The starting design is a nanobody of 115 residues, and the modelling cannot say with confidence how it sits on its target, the DNA repair enzyme very short patch repair endonuclease. Every structure and every change in binding described here comes from computation, not measurement.

Target sequence: MADVFTPEKRSEVMSRIRGSDTRPEIIVRTLLHRHGYRFTVRGPLNRNLPGRPDLVLPKYRTVIFVHGCFWHGHEHCGDFRLPSTRSEWWTAKISGNKARDLRAENALRSLGWHVVTIWACAVKTRAAREWLEKRLPKLIG

Starting nanobody: QLQLVESGGGLVQAGGSMRLSCAASRNVEDDFMGWHRQAPGKQRELVAKIQFGETKYADSVKGRFTISRDNTKNTVYLQMNSLKVEDTAVYYCAALNPYSGKSYWGQGTQVTVSS

This is the structural model for those sequences.
Amino acid sequence: MADVFTPEKRSEVMSRIRGSDTRPEIIVRTLLHRHGYRFTVRGPLNRNLPGRPDLVLPKYRTVIFVHGCFWHGHEHCGDFRLPSTRSEWWTAKISGNKARDLRAENALRSLGWHVVTIWACAVKTRAAREWLEKRLPKLIG
Amino acid sequence: QLQLVESGGGLVQAGGSMRLSCAASRNVEDDFMGWHRQAPGKQRELVAKIQFGETKYADSVKGRFTISRDNTKNTVYLQMNSLKVEDTAVYYCAALNPYSGKSYWGQGTQVTVSS
Repeated sequence: MADVFTPEKRSEVMSRIRGSDTRPEIIVRTLLHRHGYRFTVRGPLNRNLPGRPDLVLPKYRTVIFVHGCFWHGHEHCGDFRLPSTRSEWWTAKISGNKARDLRAENALRSLGWHVVTIWACAVKTRAAREWLEKRLPKLIG
Repeated sequence: QLQLVESGGGLVQAGGSMRLSCAASRNVEDDFMGWHRQAPGKQRELVAKIQFGETKYADSVKGRFTISRDNTKNTVYLQMNSLKVEDTAVYYCAALNPYSGKSYWGQGTQVTVSS
């Protein structure tokens, strides 16, 4: 997997809470900003809505989760592979993550929010980013 | 909900060709579509997929198999040429929605390659 973020000095957008590479979230924010969408990433809605969505677009009553394909169990994605050791442990961990994701999505929808999930594989390559970019109006408005 | 129905499997001699079809119950233009196979006693493996308008193949089938889709018929195909005995397996059509994360599987169709 090629590292799409070469400079170590992208610290101003890092997410220490997640403890993961934030490059997919940064790419999604860049695409949205370029297309004129307004959103928050650390506002009161982000913190207080079920699941603590990565992006909130109040104008469209839409939330976006940016999910890593491994941790959230994105089946049939080429990037989803269980580690060869402790496979039962990893299966249980990923199943728990999927259950938590579903509960948050259901709660958000019951509150009237449109929920969009963007998987890391959807921003991994230029072709994937172009594919996503063409579909932003369908996903959001 | 999405239903997938495979067809086109059967018995074929080594060196022969076969085309599998996967009919979807709705438009799947925005879904990741793929074919997987499972030989007896083996784990299910990806054979071919269409993801983000790009195709990808397992090394074992590259150059022999071609995945394609016809969005007007909501159908995905797997053209299999130069078949080998080791291609014998149950072949499954799969769809993955990249926005919901939901996956869908067909019932499978048996492909048997005889020598």

Residues are numbered sequentially along each chain, not by an antibody scheme. All substitutions are in the nanobody, whose binding loops are CDR1, CDR2 and CDR3. Each design is made from, and compared with, the best so far, called the baseline.

What happens when D30Y puts a tyrosine in CDR1?

Prediction: The design is inferior by the score, and the start remains the baseline. A small, negatively charged side chain gives way to a large, neutral ring. Neither version has a reliable placement on the target, so contacts cannot explain the difference.

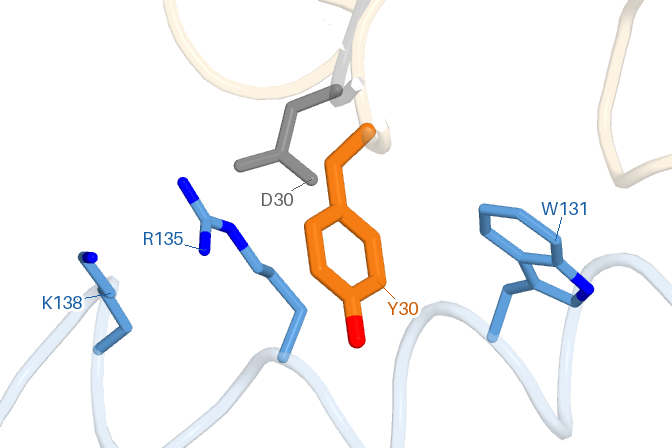
D30Y is shown with the old side chain in gray, the new one in orange, and target residues W131, R135 and K138 in blue. Dashes in these pictures mark polar contacts in a single prediction; the discussion ignores those that don't recur across predictions.

How does D30N fare at the same position?

Prediction: This substitution is also expected to hurt, so D30 stays. Again there is no dependable pose to inspect. Asparagine is about the size of aspartate but, like tyrosine, is uncharged, which suggests that the negative charge is what both replacements miss.

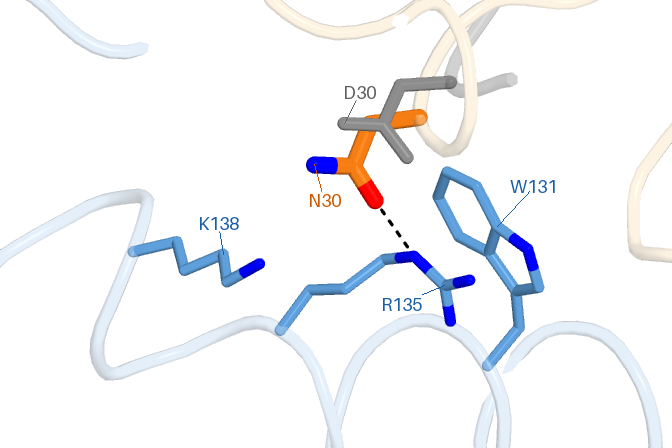
D30N is shown beside target residues W131, R135 and K138.

What does F52L do in CDR2?

Prediction: The nanobody is predicted to bind more weakly, and F52 is retained. Leucine is still hydrophobic but lacks the broad, flat face of phenylalanine. That face may matter, although neither complex is modelled firmly enough to show how.

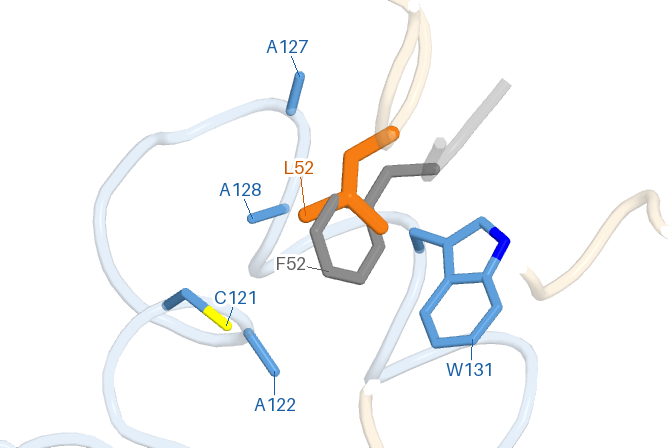
F52L appears with target residues C121, A122, A127, A128 and W131.

What follows from F32G, which removes a side chain from CDR1?

Prediction: The design is far superior by the score and becomes the baseline. With F32 the nanobody has no settled placement. With G32 it has one, yet the glycine makes no consistent contact with the target. The benefit is therefore probably indirect: the ring may obstruct the approach to the target, or glycine may let the loop take a shape that brings other residues into place.

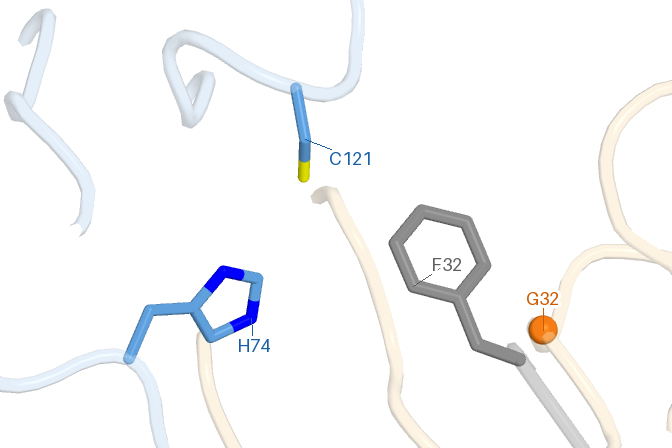
F32G is drawn with target residues H74 and C121.

With G32 in place, what is the effect of E54M in CDR2?

Prediction: Binding is expected to be much weaker, and the substitution is dropped. In the baseline, E54 forms a hydrogen bond with target T125 and rests against target A127. With methionine, the pose becomes uncertain. Methionine has similar reach but no carboxylate, so losing the hydrogen bond is a plausible cause.

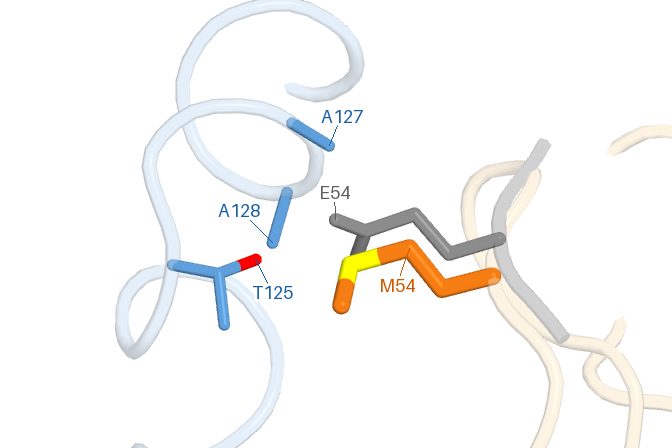
E54M is shown with target residues T125, A127 and A128.

What comes of F52Y, which adds a hydroxyl to the ring?

Prediction: This design is far inferior by the score, leaving the baseline unchanged. F52 lies against target A122, A128 and W131, a nonpolar patch on helices. Tyrosine keeps those contacts and also reaches target A127, so no lost contact explains the result. One possibility is that the hydroxyl crowds a snug site and finds no polar partner there.

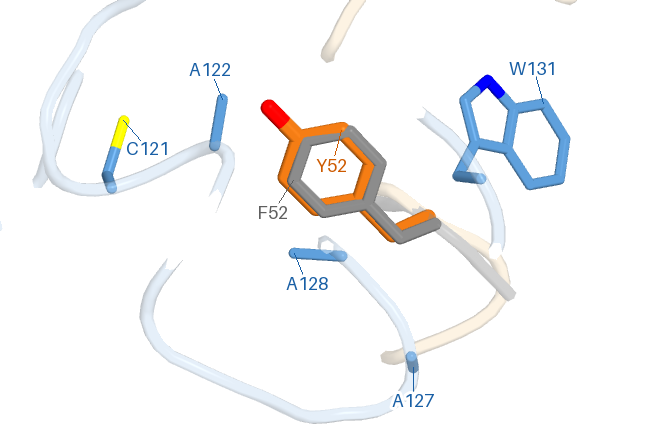
F52Y appears among target residues C121, A122, A127, A128 and W131.

How does the nanobody respond to E54H?

Prediction: It is predicted to bind more weakly, so E54 stays. Histidine still touches target A127, and the nanobody's F52 gains a contact with that same alanine, but the hydrogen bond to target T125 is gone. The added packing apparently does not make up for the missing polar contact.

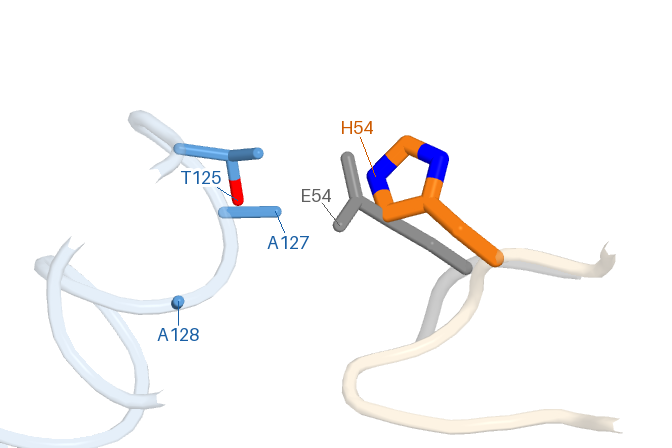
E54H is drawn beside target residues T125, A127 and A128.

Moving to CDR3, what does P98H change?

Prediction: The substitution is expected to hurt badly and is not kept. The backbone of P98 forms a hydrogen bond with the backbone of target W119, in a strand, whereas the histidine variant cannot be placed reliably. Proline restricts backbone rotation, so it may hold CDR3 in the shape this bond requires. A side chain can matter even when the contact belongs to the main chain.

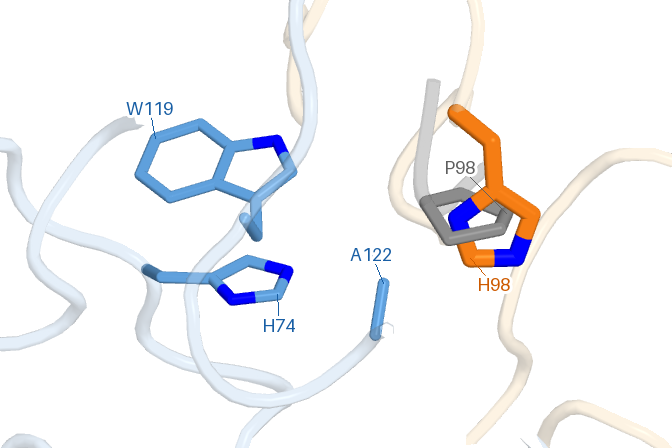
P98H is shown with target residues H74, W119 and A122.

What about Y99G, one position further along?

Prediction: Modelled binding is much weaker, and the baseline keeps Y99. The tyrosine pairs its backbone with that of target T117 and lays its side chain against target L132, R135 and L139. With glycine, no trustworthy pose emerges. Removing the ring probably costs that packing and may also loosen the backbone beside the target's strand.

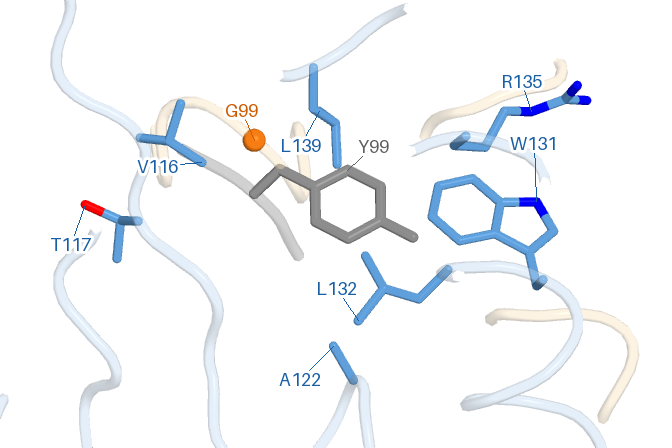
Y99G appears with target residues including T117, L132, R135 and L139.

How does L96F, also in CDR3, compare with the baseline?

Prediction: The design is predicted to bind more tightly, making F32G+L96F the baseline. Leucine contacts H74 and C77 in a target loop, while phenylalanine contacts H74 and H76. Elsewhere, the nanobody's K56 gains a salt bridge with target D79. An aromatic ring may suit the flat histidine side chains better than branched leucine does, though the new salt bridge could also contribute.

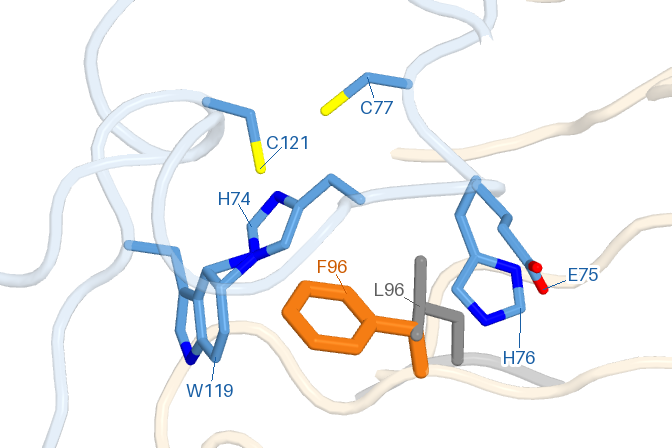
L96F is drawn with target residues including H74, H76, C77 and W119.

What is the result of K49Y in CDR2?

Prediction: The substitution is expected to help, and the baseline becomes F32G+K49Y+L96F. Lysine only grazes target H76 and C77, and tyrosine is just as lightly in touch with these and target G78. The nanobody's E29 now leans on target W131, while its K56 comes close to target K124, a potentially repulsive pairing. The faint contacts at position 49 do not explain the gain, which may come from a small shift in how the nanobody sits.

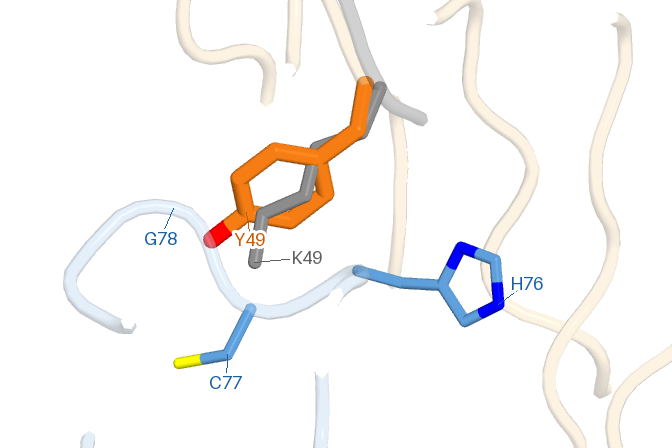
K49Y is shown beside target residues H76, C77 and G78.

What happens when F52W enlarges the ring at position 52?

Prediction: The design is inferior by the score and is set aside. Tryptophan keeps the phenylalanine's contacts with target A122, A128 and W131, and adds target C121 and A127. Touching more residues need not mean fitting better. Taken with the leucine and tyrosine results, this suggests a site matched to the size and nonpolar character of phenylalanine.

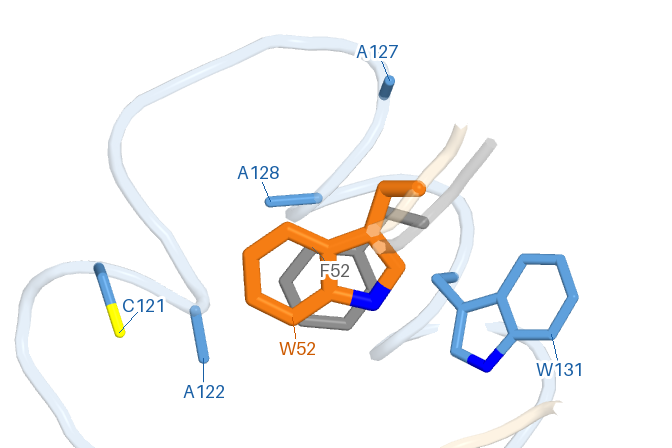
F52W appears with target residues C121, A122, A127, A128 and W131.

How does Y99F, which removes only a hydroxyl, turn out?

Prediction: The nanobody is predicted to bind far more weakly, so Y99 remains. Phenylalanine still meets target L132 and L139 and now touches W131, but it loses the contact with target R135 and the backbone hydrogen bond to target T117. The nanobody's D30 also loses its hydrogen bond to target W131 and its packing against R135. The hydroxyl may help position the ring and its neighbours, though no direct partner for it is identified.

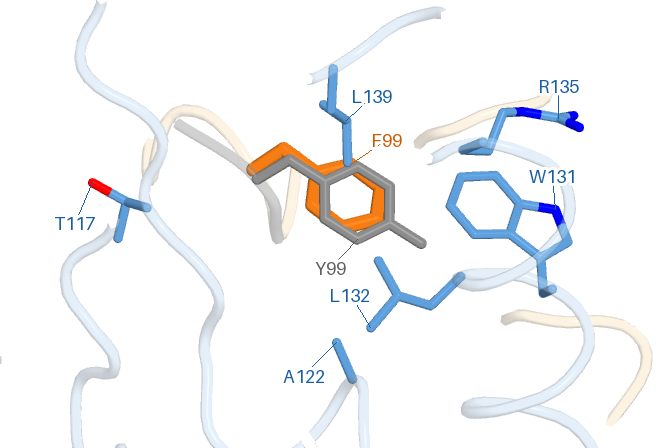
Y99F is drawn with target residues including T117, W131, L132, R135 and L139.

What does E54Y bring to CDR2?

Prediction: It is expected to hurt greatly, and the baseline stands. E54 lies against target T125 and A127 while hydrogen bonding to the threonine. The tyrosine variant has no dependable pose, so its contacts are unknown. A bulky, neutral ring is presumably a poor stand-in for a carboxylate on a flexible arm.

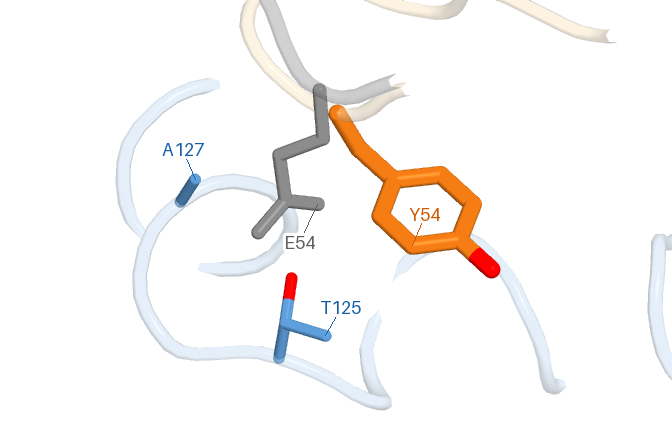
E54Y is laid onto the earlier design's pose, with target residues T125 and A127.

What difference does S100T make in CDR3?

Prediction: The two designs are about level by the score, and S100 is kept. Serine and threonine both merely brush target T117 and W119, so the extra methyl group seems to have little to act on. The nanobody's S103 gains a hydrogen bond to target H76, with no evident net benefit.

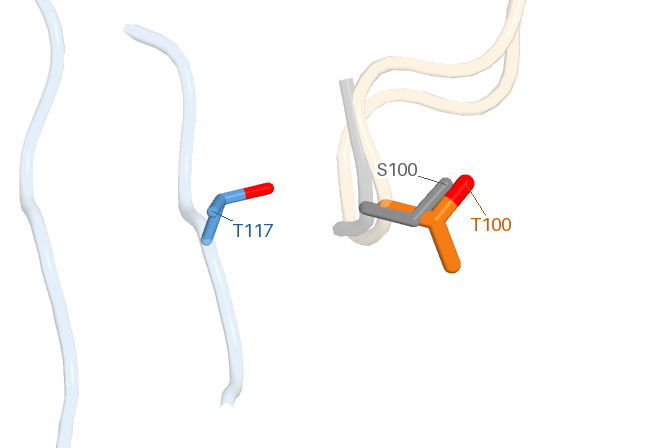
S100T is shown beside target residue T117.

What happens when E54R reverses the charge at position 54?

Prediction: Computed binding is much weaker, and E54 is retained. Arginine still touches target T125 but loses the hydrogen bond to it and the contact with target A127. It also brings a positive charge near target K124. New contacts elsewhere do not compensate: the nanobody's Y49 and S103 engage target H76, and its K56 meets target G78. As with the other replacements here, losing the carboxylate is the likely cost, perhaps compounded by repulsion.

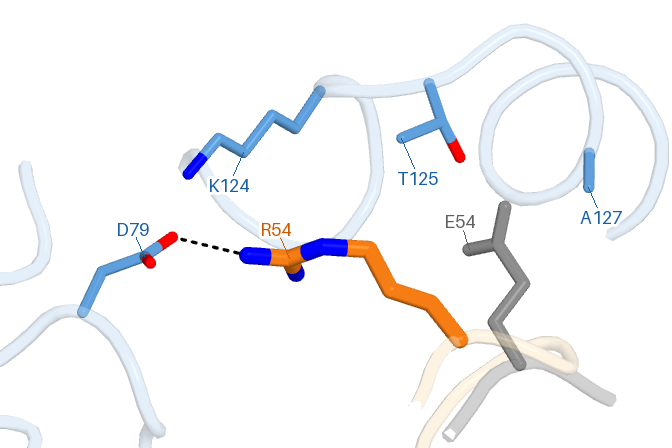
E54R appears with target residues D79, K124, T125 and A127.

The best design overall is F32G+K49Y+L96F. It is far superior to the start by the score, and its interface is predicted with moderate confidence.

Final nanobody: QLQLVESGGGLVQAGGSMRLSCAASRNVEDDGMGWHRQAPGKQRELVAYIQFGETKYADSVKGRFTISRDNTKNTVYLQMNSLKVEDTAVYYCAAFNPYSGKSYWGQGTQVTVSS

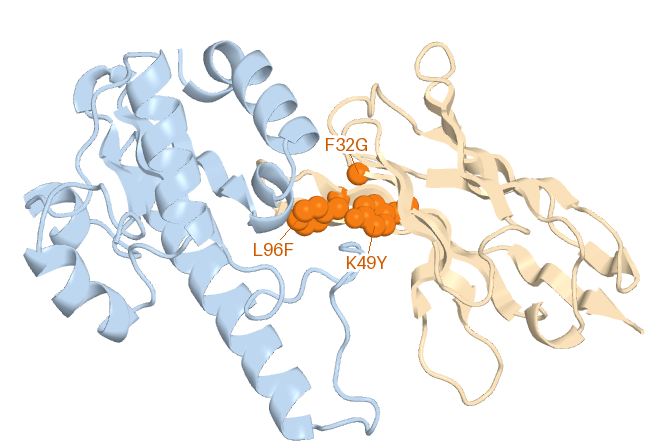
The whole final complex is shown with the target in pale blue, the nanobody in pale orange, and the side chains that differ from the start as orange spheres.

Against this target, the predictions favor a CDR3 that pairs its backbone with the target's strand, through P98 to target W119 and Y99 to target T117. Proline is preferred at 98, and position 99 appears to need the whole tyrosine, hydroxyl included, lying against target L132, R135 and L139. Phenylalanine is favored over leucine at 96, where it meets target H74, H76 and W119. The nanobody's S103 and framework residues H36 and W105 also contact target H76, though their importance is untested.

In CDR2, the predictions favor phenylalanine at 52 for the nonpolar patch of target A122, A128 and W131, and glutamate at 54 for the hydrogen bond to target T125. Tyrosine is preferred to lysine at 49 despite little direct contact, and K56 supplies a salt bridge to target D79. In CDR1, the acidic E29 and D30 both contact target W131 and form salt bridges with target R135, with D30 also reaching target K138. Glycine at 32 seems to let this arrangement form.

The choices to avoid, by these predictions, are phenylalanine at 32, losing the charge at 30, leucine, tyrosine or tryptophan at 52, neutral or positive replacements at 54, histidine at 98, and any trimming of Y99. Position 100 is more forgiving, accepting serine and threonine about equally.